The target was a sigma-70 family RNA polymerase sigma factor from an Anaerolineales bacterium, possibly just one domain of it. The site was mostly helical, with an aromatic and aliphatic patch (Y29, F32, Y36, F65, L66) and a polar stretch (Q55, E58, D59, S62, Q63). The binder was a 115-residue nanobody, numbered sequentially rather than by an antibody scheme. All structures and outcomes here were computed, and no measurement of affinity supports them.

Target sequence: MTISQTTSPYTTLQEQTDEALAQLARQDYAAFAALYRRYVTRVYRYCYSQTGNGQDAEDCTSQTFLAALEQIGRFRGQGSFAAWLFGIARRRCQDVGRRQARRQEVDQPPEMVDTAFEELIGLSYRQELLGCVERRLRTMTADRQEVLRLRFWAGLSTKETARVMRKGESAVKMLLARAVADLRERCLDET

Starting nanobody: QVQLVESGGALVQPGGSLRLSCAASGFERGISILRWYRQAPGKEREWVAGMMLLGDITSYEDSVKGRFTISRDDARNTVYLQMNSLKPEDTAVYYCNVYGRKDYWGQGTQVTVSS

A model of the two together, with the target as the first chain:
Amino acid sequence: MTISQTTSPYTTLQEQTDEALAQLARQDYAAFAALYRRYVTRVYRYCYSQTGNGQDAEDCTSQTFLAALEQIGRFRGQGSFAAWLFGIARRRCQDVGRRQARRQEVDQPPEMVDTAFEELIGLSYRQELLGCVERRLRTMTADRQEVLRLRFWAGLSTKETARVMRKGESAVKMLLARAVADLRERCLDET
Amino acid sequence: QVQLVESGGALVQPGGSLRLSCAASGFERGISILRWYRQAPGKEREWVAGMMLLGDITSYEDSVKGRFTISRDDARNTVYLQMNSLKPEDTAVYYCNVYGRKDYWGQGTQVTVSS
């Protein structure tokens, strides 16, 4: 309510921390819209990595932000807003997964958010690598799939990922290391 | 009240182009997703493209990717579907949809691609 868009450029809201915006968003839709703009691509990419098609990814993304808007008053600034938001996204994607509709028609997988994986693999093979990663992801254990999705499509830190998965940070680091090693073994130029 | 009115459907030759319009008013800002669906005779309605408000995120069904482009003009409350390189299998009634807290549909516009 106190956030004015009088003479201040809109970028002033965009410069605030997630936690400050979340407090403002309880009473100010412009602050919520700033959080939406900050996270919508990451939530969509995460949801797409779970659902495998654009329509289901859109549904999960929309449901995530609708739930976040309704529940923003319950986020008290304890811990990461990103972890809180992706906790919602994870639950919404699980709900949509029960739909079991055709999840085919994946021509190009969504781009990863974290470029550290791209640097490891090399940029020149990016599109072919993403195809392999998507195929291998579907055959991994559920925990390995989720750690990769939260880390590389949602762009969460290891600490945030641990919070979403309700695991210790060490367990998440181990899961990630094993999942990456599996991808390197199976998806790098087998050469 | 949400009002969705599609226009621009026509008969076109294969390889041709067409731009559909959806005049969309009365819907809530923010979370809503603007979508195009299509339904060919005897088939189920299928999602074609979506555009998330506020985020500049667009998405497309695989068979139209690279040929179709969804866009909007906020000043005119209008969503567009630009369809290039049309094929006979694109023949359908095309529907505009607003998805959010409620699901709103237009009445559709016929696109026919015939050789």

## Trial 1: R35->K/L54->W

The binder's R35 formed salt bridges with target E58 and D59, while its L54 lay against target A33, Y36 and R37. Predicted binding was far weaker than for the starting design, and no reliable pose emerged. Tryptophan may have been too bulky for the leucine's place, but the swaps were not separated.

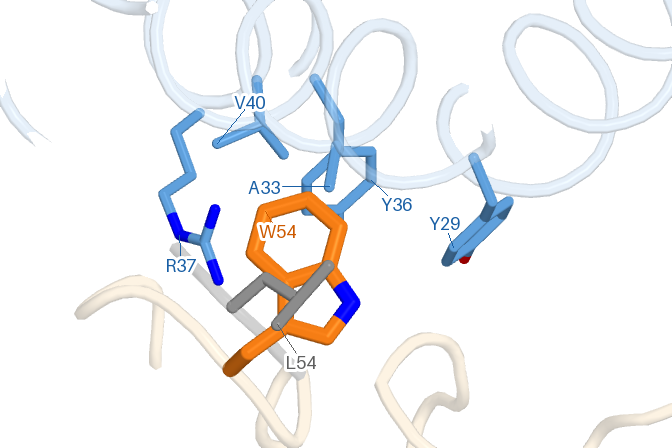
L54->W overlaid on the earlier pose near target A33, Y36 and R37, with the old side chain gray, the new orange and target residues blue. These views use one predicted model apiece and draw its polar contacts as dashes; a bond that most other predictions lack is treated as absent in the text.

## Trial 2: I31->N/M52->L

In CDR1, I31 rested on target F32, Y36, F65 and L66; in CDR2, M52 met target Y44, E58 and T61. The pair was expected to hurt, and the binder's placement became uncertain. A polar amide probably suited the hydrophobic patch poorly, although leucine's shorter reach could also have mattered.

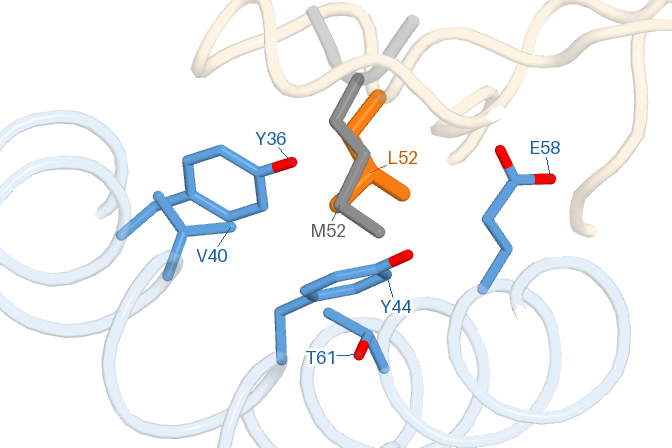
M52->L near target Y44, E58 and T61.

## Trial 3: G55->K/Y99->F

The binder's G55 only grazed target Y36 and V40. Its Y99 covered target D59 and S62 and hydrogen-bonded to Q63. The variant was inferior by the score and had no dependable pose. Phenylalanine lacks tyrosine's hydroxyl, and lysine may have strained a turn that needed glycine; either could have been responsible.

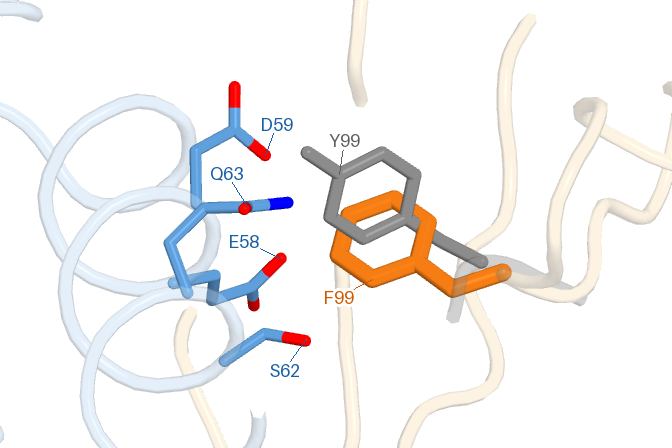
Y99->F overlaid on the earlier pose near target D59, S62 and Q63.

## Trial 4: R35->Q/L53->I

These swaps replaced R35, the partner of target E58 and D59, and L53, which had no consistent target contact. The modelled interaction got weaker, leaving the binding geometry unresolved. Neutral glutamine cannot form salt bridges, making lost charge the likelier cause, though isoleucine might have altered the loop.

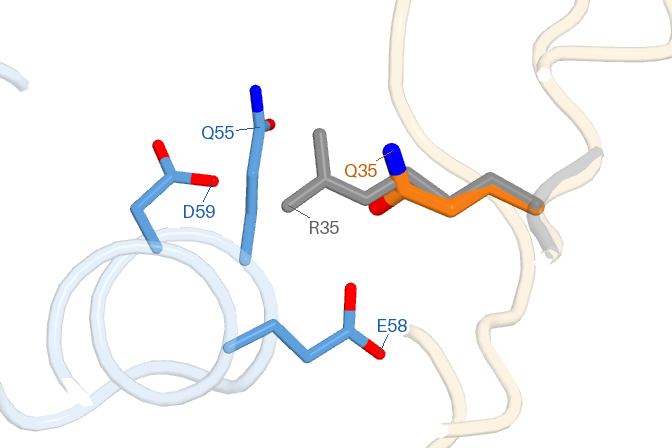
R35->Q overlaid on the earlier pose near target Q55, E58 and D59.

## Trial 5: I33->Y/R35->I

The binder's I33 leaned on target E58, one of the two acids that R35 engaged. Predicted binding was weaker, again without a trustworthy pose. The positive charge was gone, and a large ring may have crowded E58. The starting nanobody remained the best design so far.

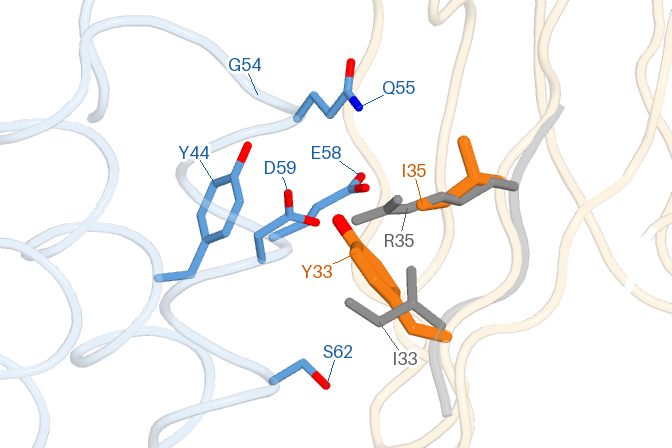
I33->Y/R35->I overlaid on the earlier pose near target E58 and D59.

## Trial 6: I31->F/I33->V

Both CDR1 isoleucines were exchanged, I31 on the target's F32, Y36, F65 and L66, and I33 on its E58. This design was superior by the score, and both swaps were carried forward.

F31 kept the old contacts, reached target Y29 and L69, and made a backbone hydrogen bond to target S62. V33 still touched E58. The binder's Y99 and G100 gained contacts with target Q63, while M52 lost target Y44. Wider hydrophobic coverage or a closer fit around the smaller valine might explain the gain.

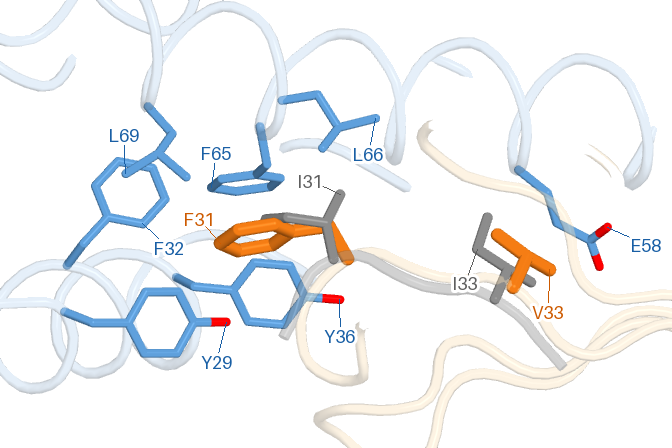
I31->F/I33->V near target Y29, F32, E58, F65, L66 and L69.

## Trial 7: S59->G

The binder's S59 hydrogen-bonded to target E58. Predicted binding was essentially unchanged, and serine was retained. Glycine scarcely reached E58, but R35 gained a salt bridge to that acid, perhaps compensating for the missing hydroxyl.

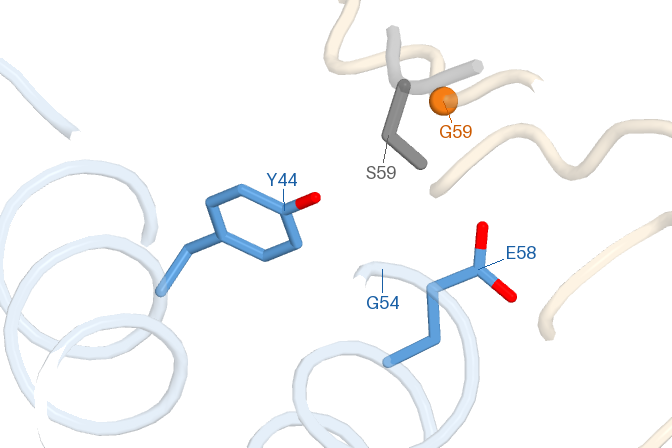
S59->G near target Y44, G54 and E58.

## Trial 8: M52->P/Y99->L

At this stage M52 touched target E58 and T61, and Y99 lay across target D59, S62 and Q63, hydrogen-bonding to the last. The modelled interaction got much weaker, and the complex could not be placed with confidence. Proline may have distorted CDR2, while leucine offered neither a ring nor a hydroxyl.

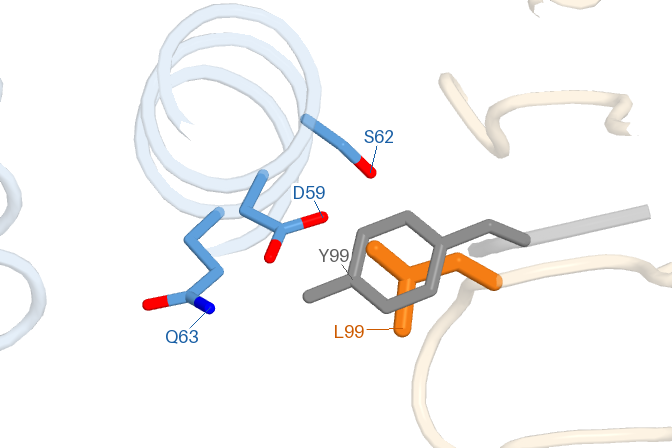
Y99->L near target D59, S62 and Q63.

## Trial 9: G30->I

The binder's G30 made only a glancing contact with target Y29. The swap was expected to help, and it joined the best design so far.

I30 nestled against target Y29, F32, A33 and Y36, with a backbone hydrogen bond to Y36, while neighbouring F31 gave up its Y36 contact. E28 gained a hydrogen bond to target Y29, and R35 gained links to target E58 and the Q55 backbone. As the only swap, isoleucine earned the credit, probably by covering hydrophobic surface that glycine could not reach.

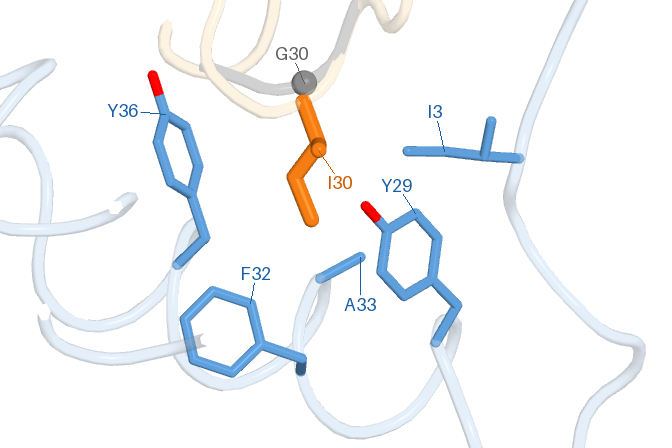
G30->I near target Y29, F32, A33 and Y36.

## Trial 10: I57->N

In CDR2, I57 sat on target V40 and Y44. With asparagine there, predicted binding was weaker. N57 kept Y44 but lost V40, and R35 lost its links to target Q55 and E58, although L54 gained a backbone hydrogen bond to target Y36. The short amide probably offered too little nonpolar surface.

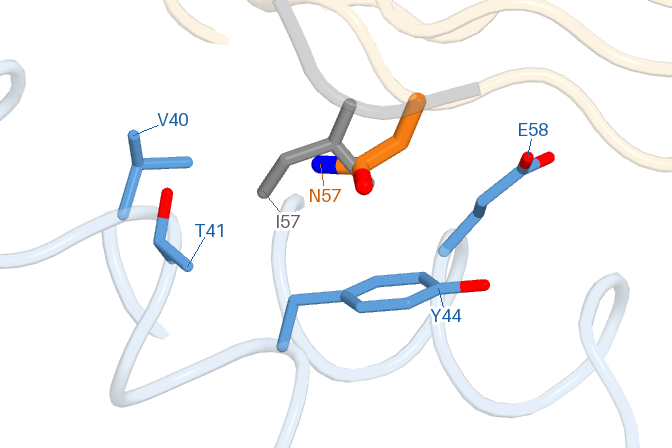
I57->N near target V40, T41 and Y44.

## Trial 11: E28->I/Y99->L

The binder's E28 hydrogen-bonded to target Y29, and its Y99 did so to target Q63 while covering D59 and S62. The result was inferior by the score. I28 found no lasting contact, and L99 merely brushed D59 and S62. F31 regained target Y36, but I30 lost target F32. Each swap removed a hydrogen bond, suggesting that nonpolar side chains fitted at least one of these positions poorly.

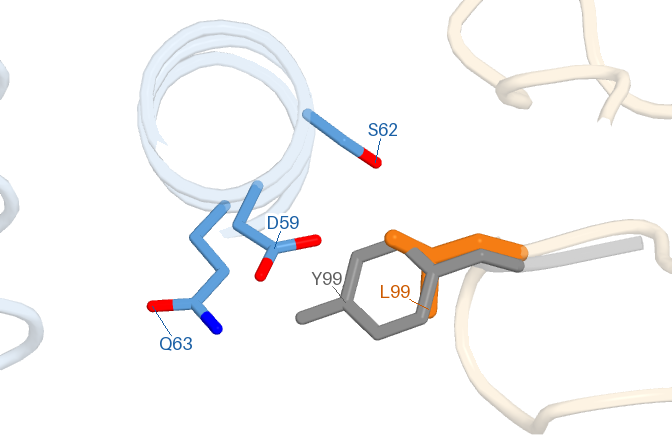
Y99->L near target D59, S62 and Q63.

## Trial 12: R35->K/I57->K

R35 engaged the target's E58, D59 and Q55 backbone, and I57 its V40 and Y44. The modelled interaction stayed about as strong, and neither lysine was kept.

K35 bridged only to D59, and K57 touched only Y44. The binder's L54 and S59 gained backbone hydrogen bonds, while its E28 and Y37 each lost a hydrogen bond. Lysine preserved the charge at 35, and its long stem may have served better than asparagine at 57. This tolerance of K35 pointed to W54 as the likelier problem in trial 1, though the backgrounds differed.

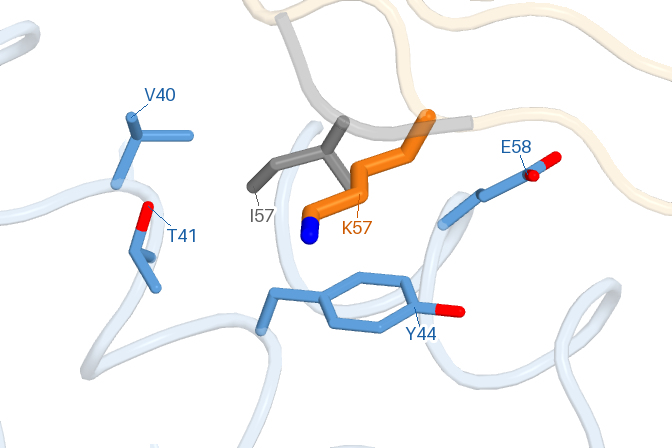
I57->K near target V40, T41 and Y44.

## Trial 13: G50->A/R101->L

The binder's G50 lay just within reach of target E58, and R101 in CDR3 rested on target L66. Together the swaps were expected to hurt severely, and no credible pose was found. Position 50 may have had no room for a methyl group. Leucine also removed a charge that had paired with target E70 in the starting design.

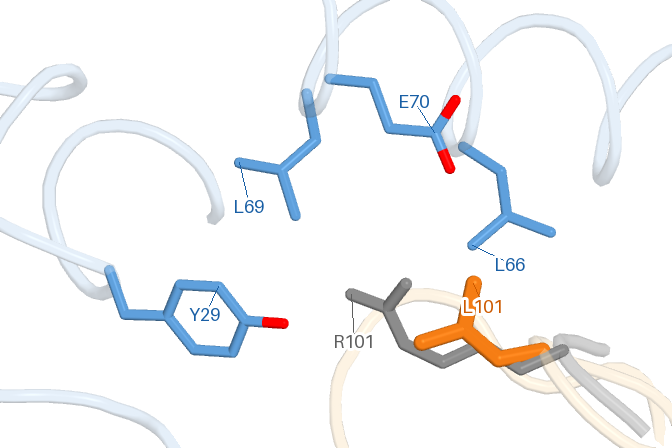
R101->L overlaid on the earlier pose near target L66 and E70.

## Trial 14: I30->D/G50->I

I30 covered target Y29, F32, A33 and Y36, whereas G50 hardly met target E58. Predicted binding was far weaker, with no well-defined pose. Burying aspartate against hydrophobic residues was probably costly, and isoleucine may have crowded position 50.

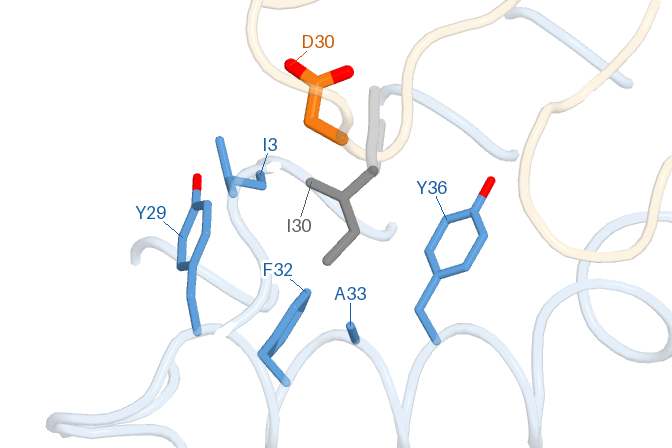
I30->D overlaid on the earlier pose near target Y29, F32 and Y36.

## Trial 15: F31->I/M52->F

F31 contacted target F32, F65, L66 and L69, with a backbone hydrogen bond to S62, and M52 touched target E58 and T61. The modelled interaction got stronger, and both swaps were kept.

The restored I31 retained F65, L66 and the S62 bond. F52 added target V40 and Y44 to methionine's contacts. In the framework, Y37 now pressed on target Q55, and W47 touched and hydrogen-bonded to target E58. The ring at 52 plausibly filled space better, and I30 may have made a large residue at 31 unnecessary, but neither swap was tested alone.

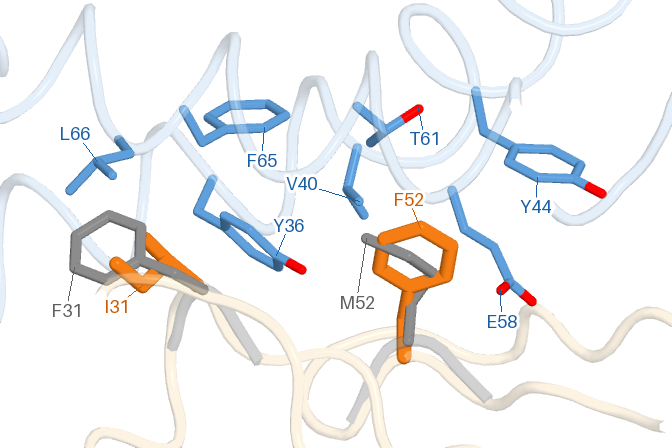
F31->I/M52->F near target V40, Y44, T61, F65 and L66.

## The resulting design

Trial 15 gave the best design overall, differing from the start by G30->I/I33->V/M52->F. It was far superior by the score and had a confidently predicted interface, although its D62 lay close to the like-charged target D107.

Final nanobody: QVQLVESGGALVQPGGSLRLSCAASGFERIISVLRWYRQAPGKEREWVAGMFLLGDITSYEDSVKGRFTISRDDARNTVYLQMNSLKPEDTAVYYCNVYGRKDYWGQGTQVTVSS

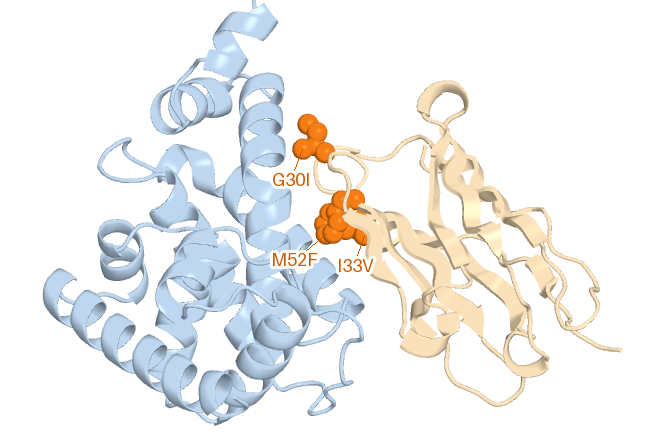
The final complex, with the target pale blue, the binder pale orange and side chains differing from the start as orange spheres.

The predictions favored hydrophobic side chains at binder positions 30 and 31, spanning the target patch from Y29 to L66, with I30 the best-isolated gain. They also favored F52 and I57 against target V40 and Y44, leucine at 54 beside target Y36, and compact valine at 33. On the polar side, they favored a positive charge at 35 facing target E58 and D59, Y99 bonding to target Q63, R101 near target E70, and E28 beside target Y29. The hydroxyl of S59 appeared dispensable.

The predictions argued against asparagine at 57 and, less certainly because the swaps came in pairs, against polar residues at 30 or 31, neutral residues at 35, large rings at 33 or 54, proline at 52, and replacing G50 or Y99.